A minibinder for a bacterial CoA pyrophosphatase

A binder at this site on a bacterial CoA pyrophosphatase had to cover a chemically mixed surface, assembled from loops, strands and short stretches of helix. Leucines, prolines and aromatic rings lay beside arginines and small polar side chains. The problem was to bury the oily groups while leaving the polar ones with partners or access to water.

The target sequence was: MDWNKQIEIIRRALATPPPSLGELLVLRRLDGTPLRPFHPPPGVTPRASAALLLLFPQEDTLYIPLTVRSSRVTTHRGEVSLPGGGIDPTDNGAIGAALREAQEEIGIDAGQVTVLGQLTTFYIPPSNNYLTPIVGFYPVAFEPVHDPEEVESVFTVALPTLFDTATVQEEIWERNGTPMRVPFFALNGYKVWGATALLLSEFVARLRREGWR

The starting binder, 66 residues long, was: MSDDEIFDEAKDLFREYLENGDEDFLDKIDELLSDNGKPKLKGMYDNYKDNEEEFFEFLFLYIFFK

Backbone model:
């Protein structure tokens, strides 16, 4: 199958203005008001990080690998994220870091990735870092081979699953009397929320604007 | 300290600040955060001085949104 048409649609989607906050899976008050902080506190220098949203073909559809890491916040379940990590001084910026981290964590050949663009850089308060998500295309099907020293496991998601309305769900979570509306993607038995849900929802919103279903 | 314990203690300190008007409680929140590897909030408290519920909602995000 020739993916050049799909690649050009994705490139175009990534070149348009970012979606509005109302289109994104962010934490909200009970009344619906979004609660995402946009900037680090005064005098704080965040660390720079990058992640790879990798699209690869399997049969006639595109898939995205996601990593699972340990989390003290979610009992007995890991956190779901994209392959990624801190940008080292020797990386060629966010792109170089995203490719290096994905090669280390899920065993891709960084040299085979075609970079299609990036999503919005955003601040992640608990780890004090700015994350730049890079979108890439891998031209062949592969079985992710995770390094257990880096991540606990890897699973893949068909891109159409992110567009299915049944996949996006919402719960009210409460911590010490403070309730929040928490939207998430229900994927592979995980509630994928937070930074990962935010960036995946941006990608979906951008593709929908270009007519992708 | 766990993120839940940090959240609980920071809420109590902010309540003390609101009850007493004593900015030393805000300094204590910043020390708590810094001691646990999180950035200090510094001047961000000014955005919430009249509304503890808005501060607690912000703090929820600040500690837990990963």
């Amino acid at each position: 199958m020739d993916w050049n048409k799909q690649i050009e649609i994705i490139r175009r989607a990534l070149a348009t203005p970012p979606p509005s906050l109302g289109e994104l899976l962010v934490l909200r008050r009970l009344d619906g008001t979004p609660l995402r902080p946009f900037h680090p506190p005064p005098g704080v220098t965040p660390r720079a990080s990058a992640a790879l949203l990798l699209l690869f073909p399997q049969e006639d559809t595109l898939y995205i690998p996601l990593t699972v890491r340990s989390s003290r916040v979610t009992t007995h379940r890991g956190e779901v994220s994209l392959p990624g990590g801190g940008i080292d001084p020797t990386d060629n910026g966010a792109i170089g870091a995203a490719l290096r981290e994905a090669q280390e964590e899920i065993g891709i050949d960084a040299g085979q990735v075609t970079v299609l663009g990036q999503l919005t850089t955003f601040y992640i308060p608990p780890s004090n870092n700015y994350l730049t998500p890079i979108v890439g295309f891998y031209p062949v099907a592969f079985e992710p081979v995770h390094d257990p020293e880096e991540v606990e496991s890897v699973f893949t998601v068909a891109l159409p699953t992110l567009f299915d309305t049944a996949t996006v769900q919402e719960e009210i979570w409460e911590r010490n009397g403070t309730p929040m509306r928490v939207p998430f993607f229900a994927l592979n038995g995980y509630k994928v929320w937070g930074a990962t849900a935010l960036l995946l929802s941006e990608f979906v919103a951008r593709l929908r604007r270009e007519g992708w279903r | 300290m766990s993120d839940d314990e940090i959240f609980d203690e920071a809420k109590d300190l902010f309540r003390e600040y609101l009850e007493n008007g004593d900015e030393d409680f805000l300094d204590k929140i910043d020390e708590l955060l810094s001691d646990n590897g999180k950035p200090k909030l510094k001047g961000m408290y000014d955005n919430y001085k009249d509304n503890e519920e808005e501060f607690f909602e912000f703090l929820f995000l600040y500690i837990f949104f990963k």

All structures and effects described here were computed from predictions of the complex, and none was measured. In each step a script made one or more swaps in the baseline, the best design up to that point, and the variant was compared with it.

At the outset, the binder's first helix met the target's Arg175, Asn176 and Thr178, largely through polar contacts. Its fourth helix and tail laid nonpolar side chains across the target's Leu27, Leu35 and their neighbors.

The opening step was p.Phe56Glu, in the binder's fourth helix, where the phenylalanine rested against the target's Thr178. Incorporating this swap reduced predicted affinity, and the baseline stayed as it was. The variant could not be placed on the target with confidence, so its contacts were unknown. Trading a ring for a carboxylate may have removed useful cover from the threonine or disturbed the binder's own packing.

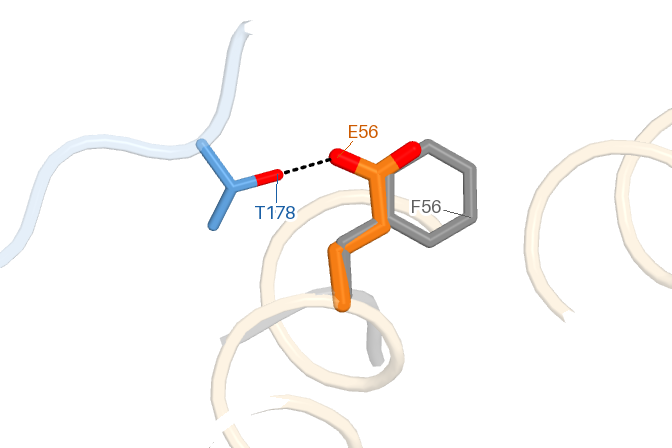
The p.Phe56Glu swap beside target Thr178, with the old side chain in gray, the new one in orange and target residues in blue. Each close-up shows one of several predicted models, with close polar atoms joined by dashes; some don't hold up in repeat predictions, and the text doesn't count them.

Further along that helix, p.Leu61Lys replaced a leucine that lay against the target's Leu27 and Leu35. The predicted verdict on binding was strongly unfavorable, and the swap was dropped. Again no reliable arrangement of the complex emerged. An ammonium group is costly to strip of water, and the target's leucines probably offered nothing in return.

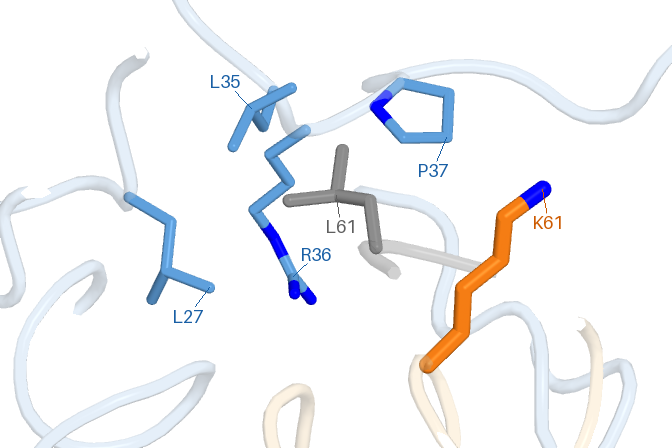
The p.Leu61Lys swap with target Leu27, Leu35, Arg36 and Pro37.

Next came p.Phe60Trp, at a binder ring that touched the target's Leu27, Arg175, Thr178 and Met180. Following this swap, modelled binding was enhanced, and the variant became the baseline. The tryptophan kept those partners, reached Trp173 and Trp193 of the target, and formed a hydrogen bond to the backbone of Thr178. An indole offers both a broader face than a phenyl ring and an NH donor, which likely suited a nonpolar recess with exposed backbone at its edge.

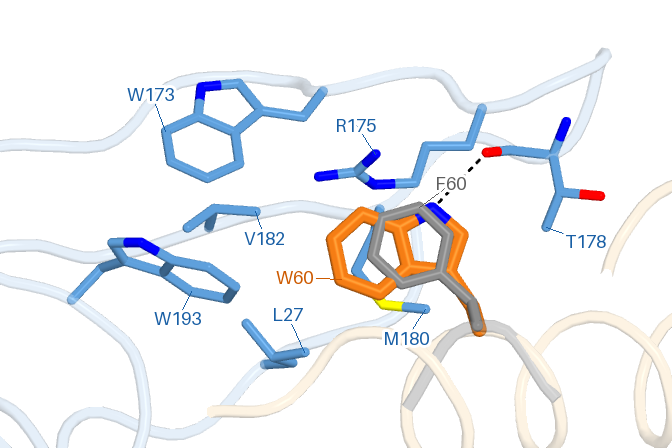
The p.Phe60Trp swap with target Leu27, Trp173, Arg175, Thr178, Met180, Val182 and Trp193.

In a binder loop, p.Pro39Val altered a proline that sat against the target's Val44 and Asn128. In this setting the swap was predicted to worsen binding greatly, and it was set aside. The model gave no trustworthy position for the variant. Proline restricts the backbone as valine cannot, so the loop may have loosened, though no contacts were available to test that idea.

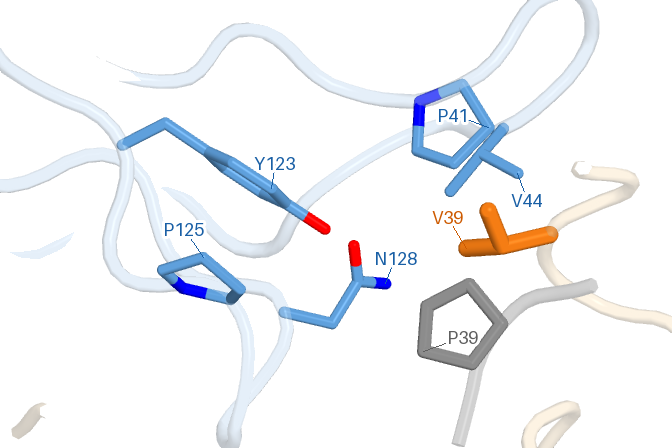
The p.Pro39Val variant laid onto the baseline's pose, with target Pro41, Val44, Tyr123, Pro125 and Asn128.

The neighboring swap, p.Lys40Ile, concerned a binder lysine that only grazed the target's Pro41 and Val44. This variant showed sharply reduced binding in the prediction and was not kept. The isoleucine merely brushed Val44, while the binder's Pro39 lost its contact with that residue. A side chain branched close to the backbone may have shifted the loop without burying much surface of its own.

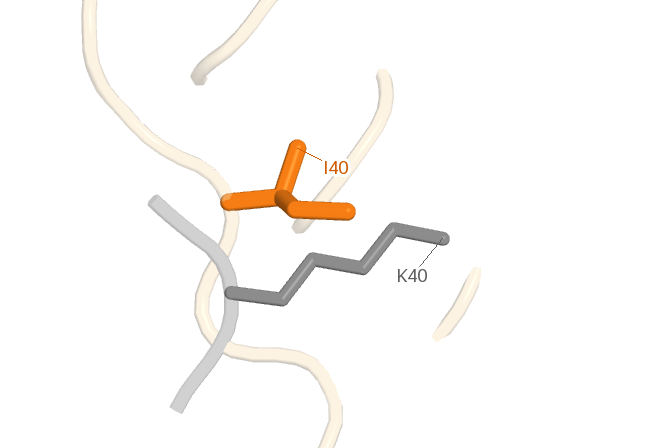
The p.Lys40Ile swap, with no target residue near enough to be drawn.

With p.Leu61Val, the script returned to a binder leucine that now touched the target's Leu35 and Phe38. Incorporating the valine boosted predicted affinity, and it joined Trp60 in the baseline. It held the same partners, and the binder's Pro39 gained a contact with the target's Pro41. The shorter side chain preserved the nonpolar match that lysine would have spoiled and perhaps let the surfaces settle differently, although the contacts changed too little to establish a cause.

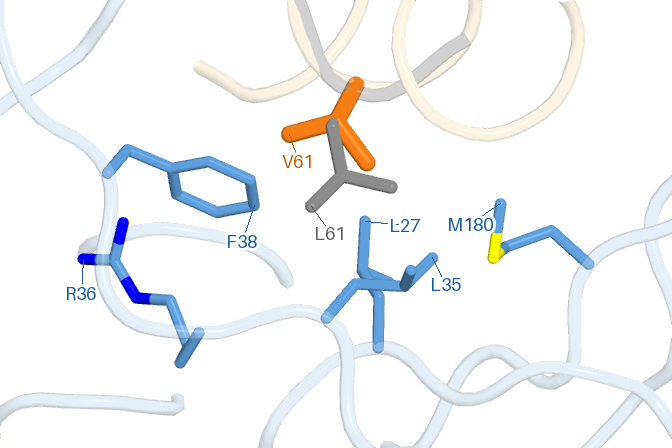
The p.Leu61Val swap with target Leu27, Leu35, Arg36, Phe38 and Met180.

The following step paired p.Pro39Val with p.Asp50Asn. The binder's proline lay against the target's Pro41, Val44 and Asn128, whereas the aspartate had no lasting contact with the target. For the pair, the computed verdict was strongly unfavorable, and neither was retained. Val39 kept Val44 and Asn128 but missed Pro41. The binder's Glu57 gained the target's Met180, but Trp60, Val61 and Phe65 parted from the target's Trp193, Phe38 and Ala195, respectively. These scattered losses suggested that the whole binder had shifted. The valine had already fared badly alone, but a contribution from the asparagine could not be excluded.

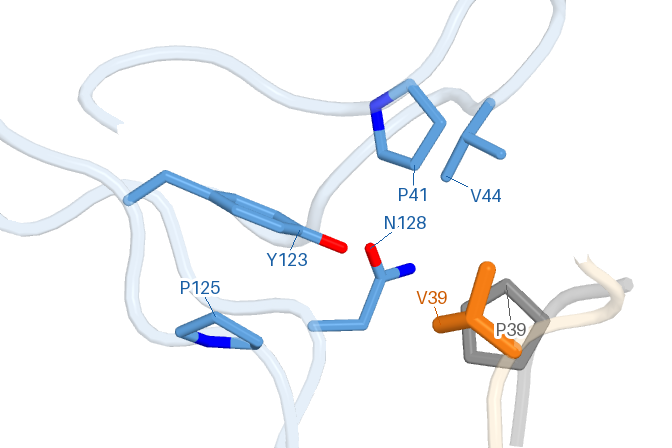
The p.Pro39Val swap with target Pro41, Val44, Tyr123, Pro125 and Asn128.

In the binder's third helix, p.Met44Glu replaced a methionine that covered the target's Pro41 and Pro42. Following the swap, predicted binding was much reduced, and the methionine stayed. No dependable model of the complex resulted. Proline rings offer a carboxylate no hydrogen bond donor, so this baseline may have relied on the methionine's nonpolar contact.

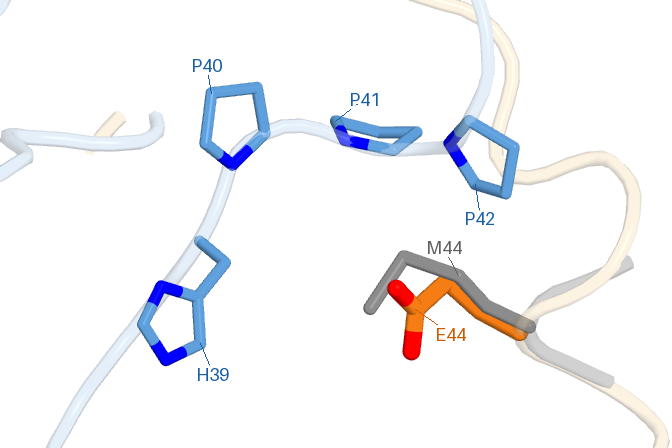
The p.Met44Glu variant laid onto the baseline's pose, with target His39, Pro40, Pro41 and Pro42.

At the binder's C terminus, p.Lys66Glu reversed the charge of a residue that touched the target's Glu79 and formed a backbone-to-backbone hydrogen bond with Ala195. This swap tended to leave modelled binding alone and was not adopted. The glutamate brought a like charge near Glu79, but it kept the hydrogen bond and leaned on the target's Pro126. Elsewhere, the binder's Phe65 gained the target's Leu198, while the Pro39 contact with target Pro41 and a salt bridge from binder Glu54 to target Arg29 disappeared. A bond between main chains needs no particular side chain, which may explain the tolerance.

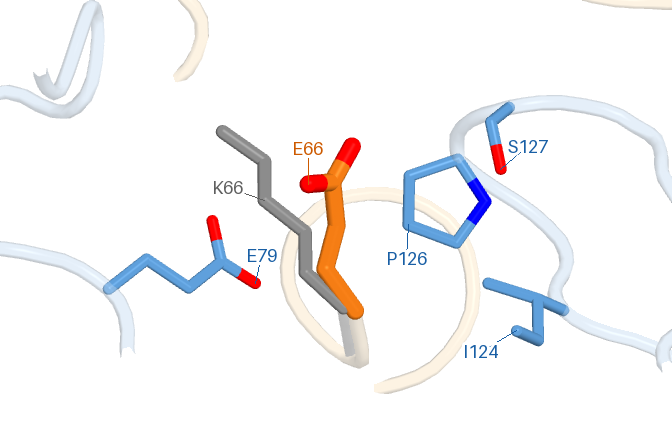
The p.Lys66Glu swap with target Glu79, Ile124, Pro126 and Ser127.

The swap p.Phe58Tyr added a hydroxyl to a ring in the fourth helix that had no persistent contact with the target. The variant showed essentially unchanged predicted binding, so the baseline stood. The tyrosine just reached the target's Pro37 and Pro41. The binder's Val61 exchanged target Phe38 for Pro37, and its Pro39 lost target Pro41. These small rearrangements at the rim apparently brought no net benefit.

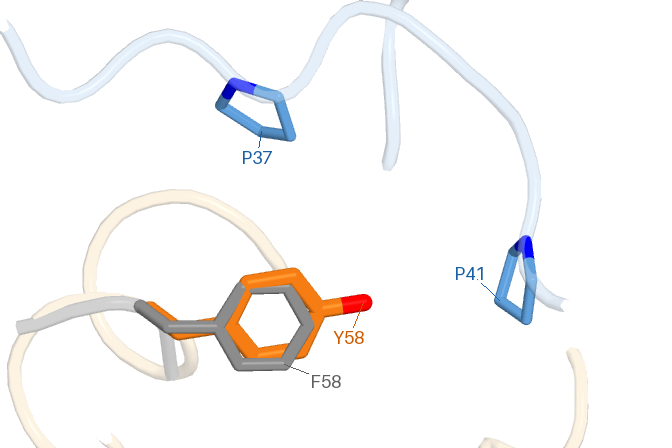
The p.Phe58Tyr swap with target Pro37 and Pro41.

Another step combined p.Pro39Val and p.Phe65Trp. The binder's proline touched the target's Pro41, Val44 and Asn128, and the phenylalanine in its tail touched Leu27, Gly194 and Ala195. Incorporating both swaps raised predicted affinity, and both entered the baseline. Val39 preserved the proline's contacts. Trp65 kept those of the phenylalanine and extended to the target's Phe122, Ile124, Pro125, Trp193 and Leu198, while the binder's Glu57 gained Met180. Fuller occupation of a hydrophobic pocket was a plausible reason, particularly as the earlier Val39 variants had fared poorly. The tryptophan was never tried alone, however, so the gain belonged to the pair.

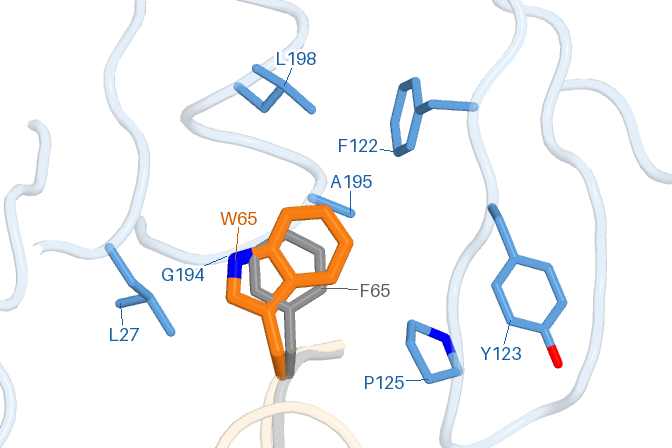
The p.Phe65Trp swap with target Leu27, Phe122, Tyr123, Pro125, Gly194, Ala195 and Leu198.

The adjacent swaps p.Tyr62Phe and p.Ile63Trp were then made together in the fourth helix. The tyrosine lay against the target's Pro41 and Pro125, and the isoleucine skimmed Pro126. Here the predicted verdict was strongly unfavorable, and both were discarded. Phe62 retained Pro125 but lost Pro41, and Trp63 still only skimmed Pro126. A new backbone hydrogen bond between binder Asp4 and target Asn176 evidently did not compensate. Either the missing hydroxyl or an indole with no pocket to enter could have been responsible.

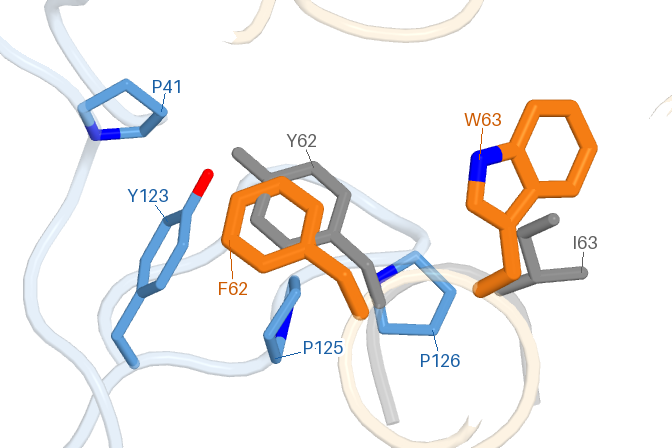
The p.Tyr62Phe and p.Ile63Trp swaps with target Pro41, Tyr123, Pro125 and Pro126.

The script revisited p.Lys66Glu, with the binder's lysine now resting on the target's Pro126 and still bonded through its backbone to Ala195. Following the swap, computed binding was about the same, and the lysine remained. Both interactions survived, although the glutamate again approached the target's Glu79 and the binder's Trp60 lost touch with target Val182. The repeated result suggested that charge mattered little at this chain end, perhaps because water screened it.

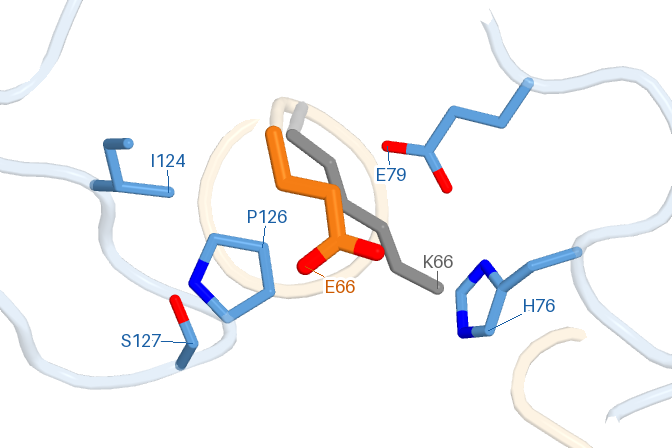
The p.Lys66Glu swap with target His76, Glu79, Ile124, Pro126 and Ser127.

In the binder's first helix, p.Glu16Lys reversed the charge of a residue with no regular partner on the target. The swap was predicted to have little effect on binding and was not carried forward. The lysine found no partner either, consistent with a position outside the interface.

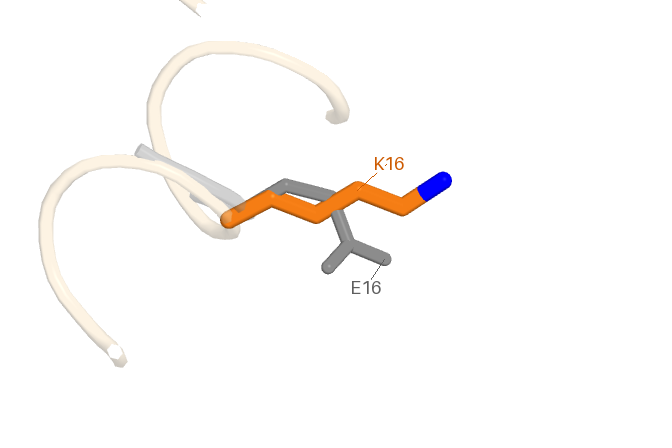
The p.Glu16Lys swap, with no target residue within drawing range.

The swap p.Met44Glu was also repeated, on the baseline containing Val39 and Trp65, where the methionine touched the target's Pro41. This variant showed roughly unchanged binding in the model and was not adopted. The glutamate lay against Pro41 and Pro42, presumably through its methylene groups. The contrast with its earlier large penalty showed that the effect depended on the rest of the binder. Firmer anchoring elsewhere may have made this contact less critical.

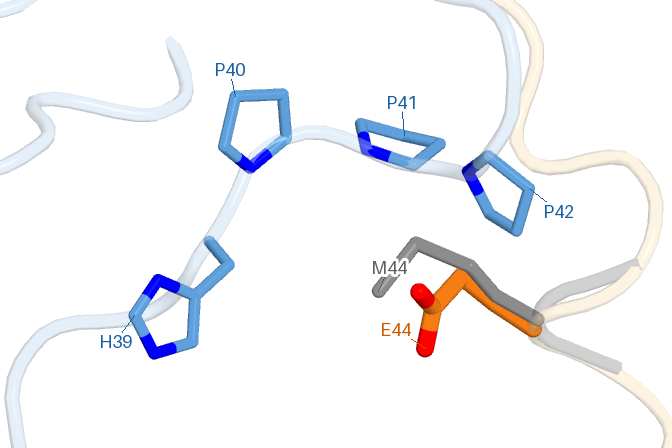
The p.Met44Glu swap with target His39, Pro40, Pro41 and Pro42.

With p.Val61Tyr, a large ring replaced the binder valine that touched the target's Leu35 and Phe38. Incorporating it did not appreciably alter predicted affinity, and the valine was kept. The tyrosine added the target's Leu27, Pro37 and Pro125 and a hydrogen bond to the backbone of Phe38. The binder's Met44 and Tyr62 also gained Phe38, but Tyr62 lost target Pro41 and Lys66 lost target Pro126. The patch seemed able to accept uncharged side chains of quite different sizes, with the ring's gains perhaps offset by the displacement of its neighbors.

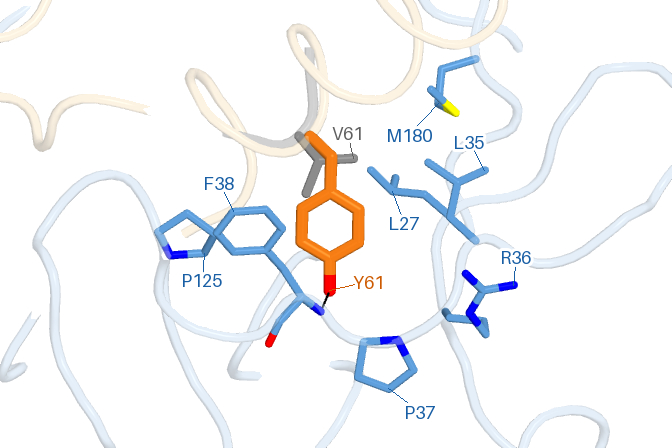
The p.Val61Tyr swap with target Leu27, Leu35, Arg36, Pro37, Phe38, Pro125 and Met180.

The best design overall carried p.Pro39Val, p.Phe60Trp, p.Leu61Val and p.Phe65Trp. It was predicted to bind far better than the starting binder, with a confidently modelled interface.

Its sequence was: MSDDEIFDEAKDLFREYLENGDEDFLDKIDELLSDNGKVKLKGMYDNYKDNEEEFFEFLWVYIFWK

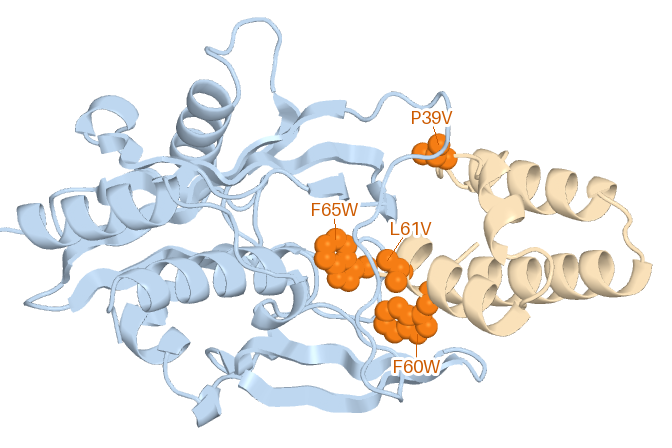
The whole final complex, with the target in pale blue, the binder in pale orange and the side chains that differ from the start as orange spheres.

For this target, the predictions favored large aromatic side chains where there was a recess to fill. Binder Trp60 lay among the target's Trp173, Met180 and Trp193 and bonded to the backbone of Thr178. Binder Trp65, supported only in combination with Val39, occupied the pocket lined by the target's Leu27, Phe122, Ile124 and Leu198. Position 61 suited an uncharged side chain against target Leu35 and Phe38, and valine was enough. Phe56, Lys40 and the Tyr62 and Ile63 pair were best left in place, and Met44 was the safer choice across baselines.

Around this core, the favored design kept salt bridges from binder Asp4 and Glu57 to target Arg175 and Arg29, and hydrogen bonds from binder Asp8 and Lys11 to the target's Asn176 and Thr178 region, though none was tested directly. Charge reversal was tolerated at binder positions 16 and 66. The predictions argued against glutamate at 56, lysine at 61, isoleucine at 40, and valine at 39 without Trp65, and they gave no reward for extra bulk or extra contacts as such.